# Mutating a nanobody against a DUF4160 protein

The target is a bacterial DUF4160 domain-containing protein.

Target sequence: MPTVMRIHGYRFFFYSNEGSEPPHVHVEHAGMIAKFWLAPVESAGRSAFDARRIRLLETIVARHEFLILEAWHEHSDR

Starting nanobody, numbered sequentially along the chain: QVQLVESGGALVQPGGSLRLSCAASGFSLSDKGTRWYRQAPGKEREWVAGMSKDGRKISYEDSVKGRFTISRDDARNTVYLQMNSLKPEDTAVYYCNVQDGGSYWGQGTQVTVSS

Predicted starting complex, target first:
Amino acid sequence: MPTVMRIHGYRFFFYSNEGSEPPHVHVEHAGMIAKFWLAPVESAGRSAFDARRIRLLETIVARHEFLILEAWHEHSDR
Amino acid sequence: QVQLVESGGALVQPGGSLRLSCAASGFSLSDKGTRWYRQAPGKEREWVAGMSKDGRKISYEDSVKGRFTISRDDARNTVYLQMNSLKPEDTAVYYCNVQDGGSYWGQGTQVTVSS
């Protein structure tokens, strides 16, 4: 599970086997995980994080979207 | 059963226009994220355009910005890609993708830009 970045105690990472899904990133903190689609950035469903926290995380993902997309393509070998 | 069917791919001359359609059946597009991808021979599938589930965020890959427009018609349960000022570099199979917790792909439609 390669880590892309760590910001404010949140870990942004990929699972090792993503299948054929479009680019996305997982965010972990305190045993809670959220998933965000990229291009454009949006939450990919329910998580244990509350709505305020999801909005914050979405903003952080959007701010670093270019870096995350580069890492995704390197991780998926494209 | 969930189905996505792309259509509208054709052979066109450089500078031409095409409108691709992706019709969904078995579910509603009105609250789903949608994306268009393309894959040229010998290359990996690349992102082209995307629209968030509420339709308020739209993004384009830099090389198509200003030439391509993604839109969605909720009444027809269809997402579109309007492609203007087509270039030979736009030649590819175009795929729609719908995101609903997971993701679904269509079969693709071939676009060829050649004189």

Every structure and binding outcome here is a computed prediction, with no affinity measurement behind it.

## CDR2 and its neighbours in the site

Round 1. Binder S52 only grazes target P40 and E42. What does S to I at position 52 do?

Prediction: Predicted affinity is lower. The variant has no reliable pose, so contacts cannot explain why. The starting design remains the parent sequence.

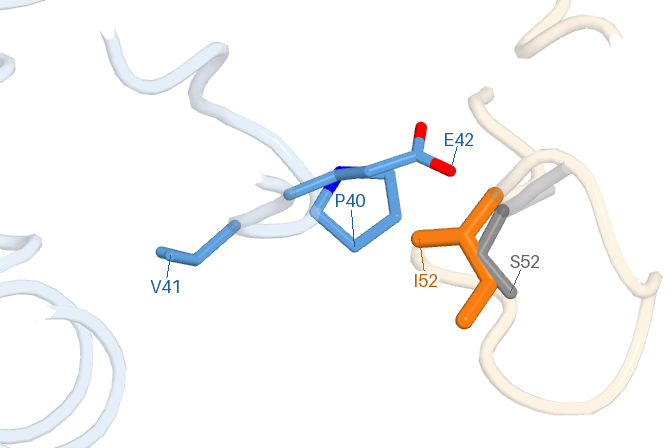
S to I at position 52 beside target P40, V41 and E42, with the old side chain gray, the new one orange and target residues blue. These views use one predicted model apiece and draw its polar contacts as dashes; some don't hold up in repeat predictions, and the text doesn't count them.

Round 2. Binder K53 lies against target E42 and makes a backbone hydrogen bond with it, while N97 in CDR3 rests on target P22. What follows from K to R at position 53 with N to L at position 97?

Prediction: The pair is predicted to be helpful and is carried forward. R53 adds a salt bridge to E42 and a hydrogen bond to the target's S43 backbone. L97 still meets P22, and its hydrocarbon plausibly suits the proline ring. Binder D100 gains a backbone hydrogen bond to target W37, while binder Y37 leaves P22. Either mutation could be responsible.

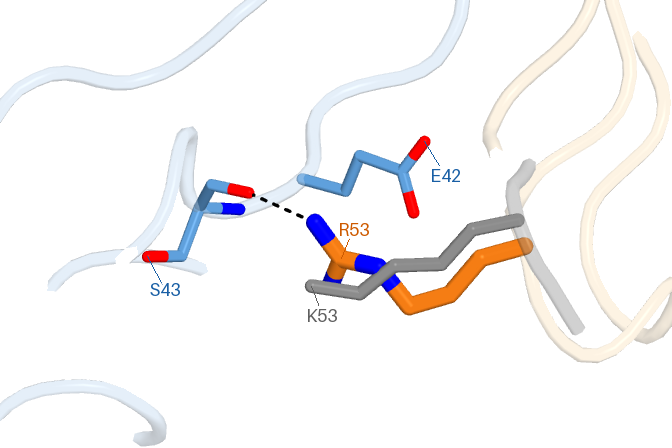
K to R at position 53, with target E42 and S43.

## CDR3 near P22 and W37, and the adjoining loops

Round 3. Binder S103 sits against target P22. How does S to K at position 103 fare?

Prediction: It is predicted to be harmful and is dropped. K103 finds no lasting partner. Binder S59 gains contact with target A39 and P40, but binder R35 stops packing on P40, and binder W47 and D100 lose hydrogen bonds. The long, charged side chain may shift the whole fit.

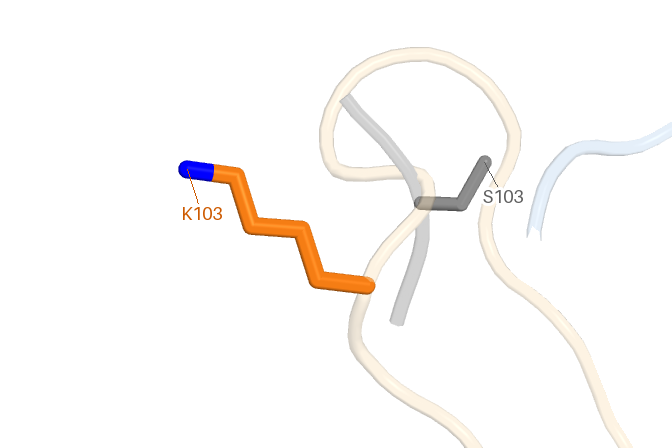
S to K at position 103, with the old binder overlaid on the new pose and no target residue close enough to draw.

Round 4. Binder G102 just brushes target W37. What about G to R at position 102?

Prediction: The mutation is predicted to be harmless, with no clear gain, and is not kept. Arginine touches W37 just as lightly.

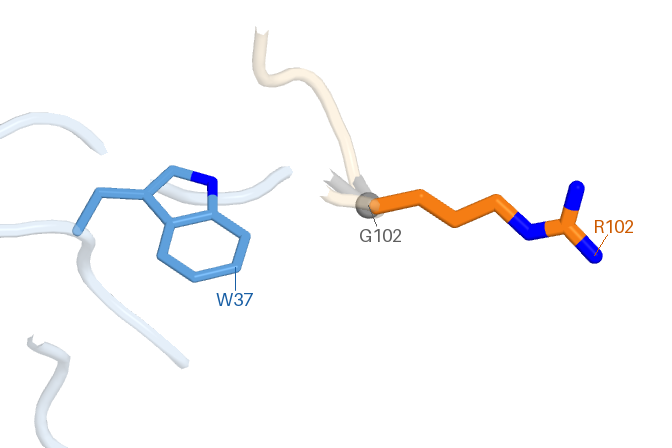
G to R at position 102, with target W37.

Round 5. Binder G33 in CDR1 lightly touches target E42, and S52 grazes P40 and E42. What happens with G to N at position 33 and S to F at position 52?

Prediction: Predicted affinity is far lower, no dependable pose emerges, and both are discarded. Added bulk at two sites facing one target loop may crowd it, but neither mutation is isolated.

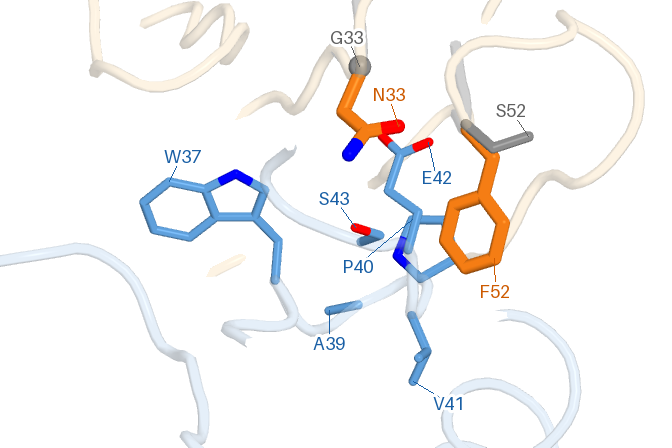
G to N at position 33 and S to F at position 52, overlaid on the earlier pose with target W37, A39, P40, V41, E42 and S43.

Round 6. Binder D100 makes a backbone hydrogen bond to target W37. What is the effect of D to L at position 100?

Prediction: This is predicted to be very harmful, and D100 stays. The pose becomes uncertain. Leucine could make the same backbone bond, so the contact does not explain the loss; aspartate perhaps helps shape CDR3.

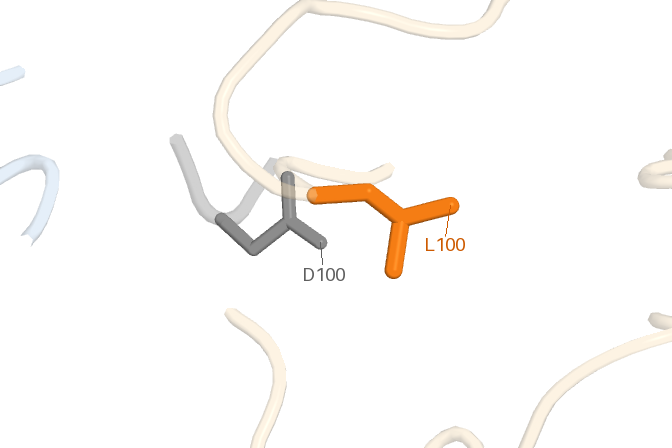
D to L at position 100, overlaid on the earlier pose, with no target residue close enough to draw.

Round 7. Binder Q99 lies against target W37. How does Q to V at position 99 compare?

Prediction: Predicted affinity is higher, and V99 joins the parent sequence. It keeps the same partner, so the likely advantage is a compact, nonpolar side chain against the tryptophan ring in place of a flexible, polar one.

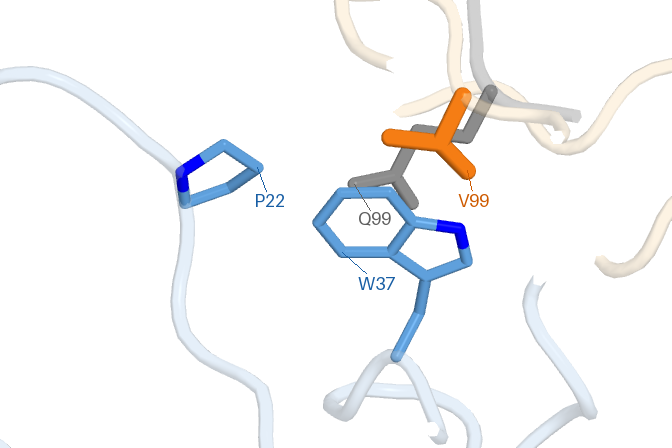
Q to V at position 99, with target P22 and W37.

Round 8. Binder M51 skims target P40 and E42, while V99 and D100 engage W37. What comes of M to V at position 51, V to K at position 99 and D to K at position 100?

Prediction: With predicted affinity far lower, the set is rejected. No trustworthy pose remains. Two positive charges beside W37 may be unsuitable, though position 51 could also contribute.

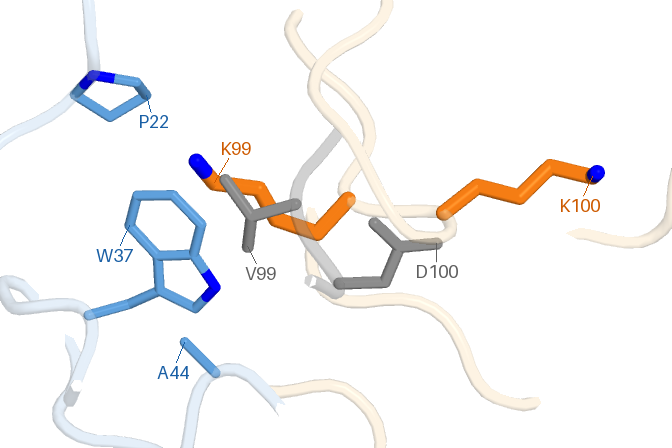
V to K at position 99 and D to K at position 100, with target P22, W37 and A44.

Round 9. Binder G50 grazes target A39 and P40, and V99 and D100 still meet W37. What about G to P at position 50, V to Y at position 99 and D to N at position 100?

Prediction: Together they are predicted to be very harmful, and none is kept. The model cannot place the binder reliably. Proline might distort the backbone, tyrosine might crowd W37, or the aspartate's charge might be missed.

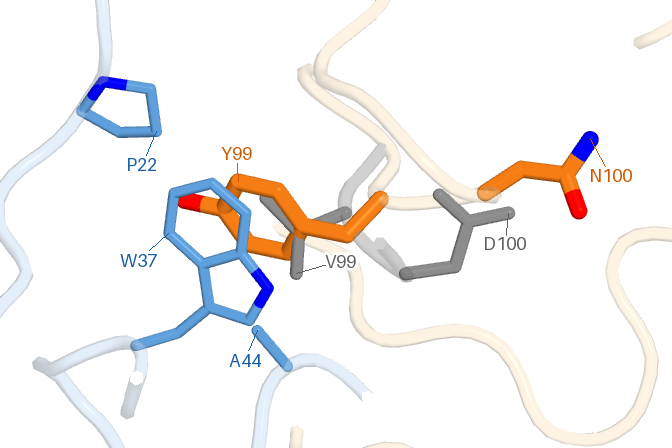
V to Y at position 99 and D to N at position 100, overlaid on the earlier pose with target P22, W37 and A44.

Round 10. Binder L97 rests on target P22. What does the reversal, L to N at position 97, do?

Prediction: Predicted affinity is lower, so leucine stays. N97 still touches P22, now joined by binder Y37 and W105, while binder R35 loses its packing on P40. This isolates a benefit of leucine, probably its nonpolar match to proline.

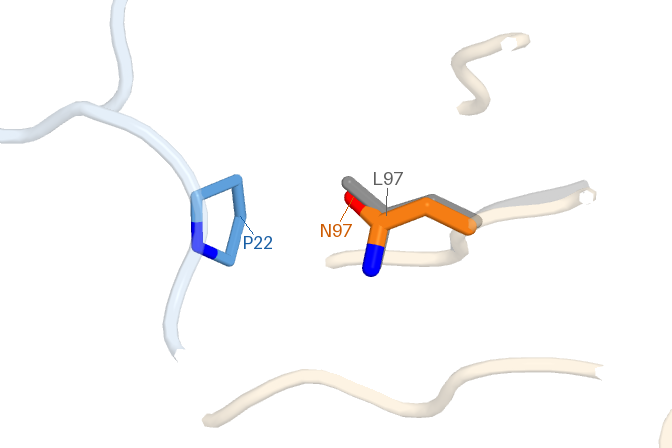
L to N at position 97, with target P22.

## The target loop around P40 and its flanks

Round 11. Binder S52 still only grazes target P40 and E42. How does S to I at position 52 fare in a parent sequence carrying R53, L97 and V99?

Prediction: Here it is predicted to be helpful and is adopted. I52 settles against P40 and E42, although binder R53 stops packing on E42 and binder K57 loses its bonds to target V41 and E58. Unlike in round 1, the intervening mutations may support a pose that can use isoleucine's nonpolar surface.

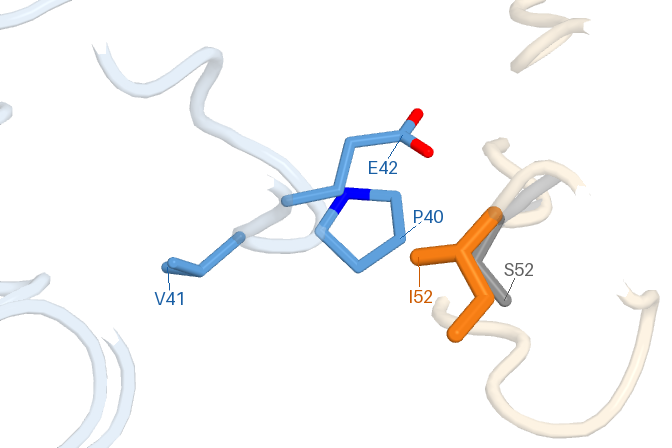
S to I at position 52, with target P40, V41 and E42.

Round 12. Binder I52 covers target P40 and E42, G101 skims target K35, W37 and A44, and S103 contacts P22 and W37. What follows from I to F at position 52, G to K at position 101 and S to A at position 103?

Prediction: Predicted affinity is lower, leaving the parent sequence unchanged. F52 trades P40 for V41, K101 only brushes W37 and A44, and A103 keeps serine's partners. Leaving P40 may be costly, but the three effects cannot be separated.

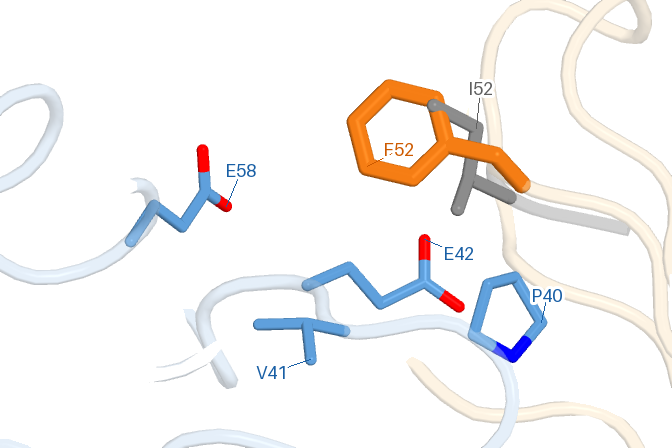
I to F at position 52, with target P40, V41, E42 and E58.

Round 13. Binder R35 in CDR1 hydrogen-bonds to the backbone of target L38, A39 and P40, lies against the last two, and forms a salt bridge with E42. What does R to P at position 35 do?

Prediction: It is predicted to be very harmful and is dropped. No credible pose is found. Proline cannot supply arginine's charge or hydrogen bonds, which probably anchor this loop.

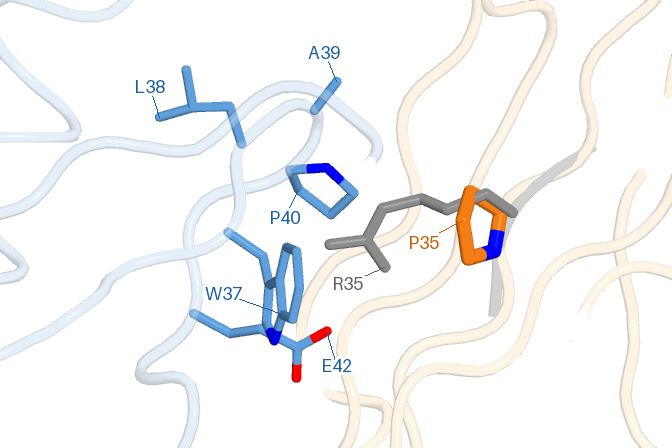
R to P at position 35, overlaid on the earlier pose with target W37, L38, A39, P40 and E42.

Round 14. Binder G102 remains in slight contact with target W37. What does G to R at position 102 do in the current parent sequence?

Prediction: Predicted affinity is about the same, so glycine stays. R102 only brushes W37, and a new hydrogen bond from binder S103 to target E21 brings no evident benefit.

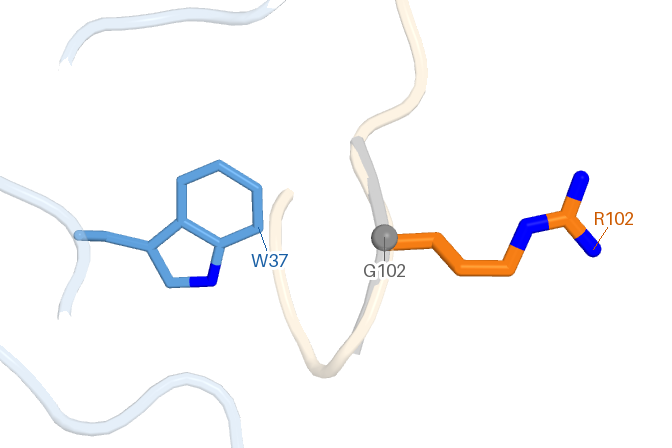
G to R at position 102, with target W37.

Round 15. Binder R35 bonds to the target's L38–P40 backbone and to E42. How does R to I at position 35 fare?

Prediction: Far lower predicted affinity rules it out, and the pose is again unreliable. Isoleucine lacks proline's backbone constraint, so the shared loss points to arginine's polar interactions.

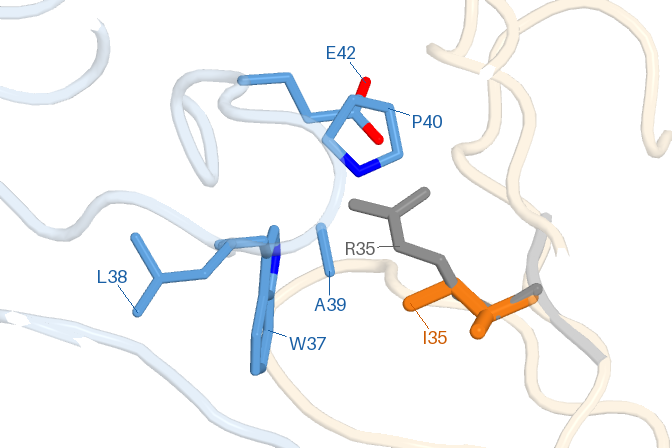
R to I at position 35, overlaid on the earlier pose with target W37, L38, A39, P40 and E42.

Round 16. Binder S59 grazes target A39 and P40, G101 skims K35, W37 and A44, and G102 brushes W37. What comes of S to K at position 59, G to T at position 101 and G to R at position 102?

Prediction: Predicted affinity is higher, and all three are kept. K59 lies along P40 and forms a salt bridge with E65 in a target helix. T101 meets target R46, while R102 still hardly touches W37. The new contacts at 59 and 101 are the likelier source of the gain, though neither is tested alone.

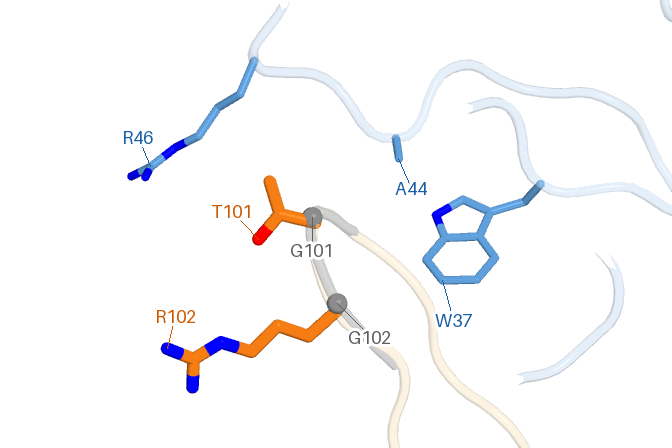
G to T at position 101 and G to R at position 102, with target W37, A44 and R46.

## The whole interface

Round 16 gives the best design, with a confidently modelled interface and far higher predicted affinity than the start.

Final nanobody: QVQLVESGGALVQPGGSLRLSCAASGFSLSDKGTRWYRQAPGKEREWVAGMIRDGRKIKYEDSVKGRFTISRDDARNTVYLQMNSLKPEDTAVYYCLVVDTRSYWGQGTQVTVSS

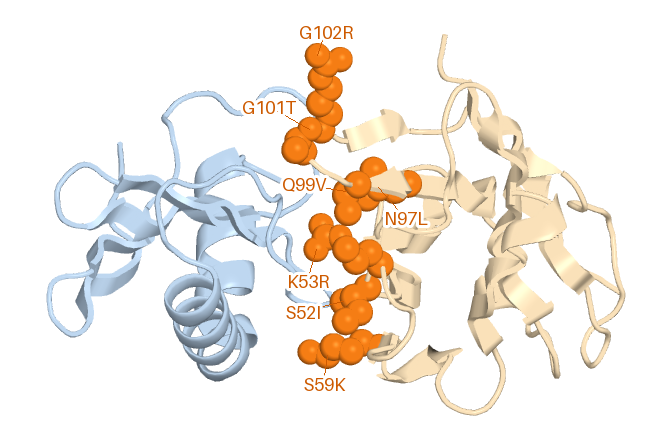
The final complex, with the target pale blue, the binder pale orange and side chains that differ from the start as orange spheres.

The predictions favor arginine at binder position 35, bonded to the target's L38–P40 backbone and to E42. They also favor nonpolar, aliphatic side chains against the target's rings: L97 on P22, V99 on W37 and, given suitable surrounding residues, I52 on P40. Binder R53 and K59 offer positive charges to target E42 and E65, and T101 reaches target R46, although each is supported only in combination.

Aspartate is favored at binder position 100, since every variant replacing it loses its modelled pose, and serine at 103. Position 102 accepts glycine or arginine. The predictions argue against proline or isoleucine at 35, asparagine at 97, leucine at 100 and lysine at 103, and, less certainly, against phenylalanine at 52 and lysine or tyrosine at 99.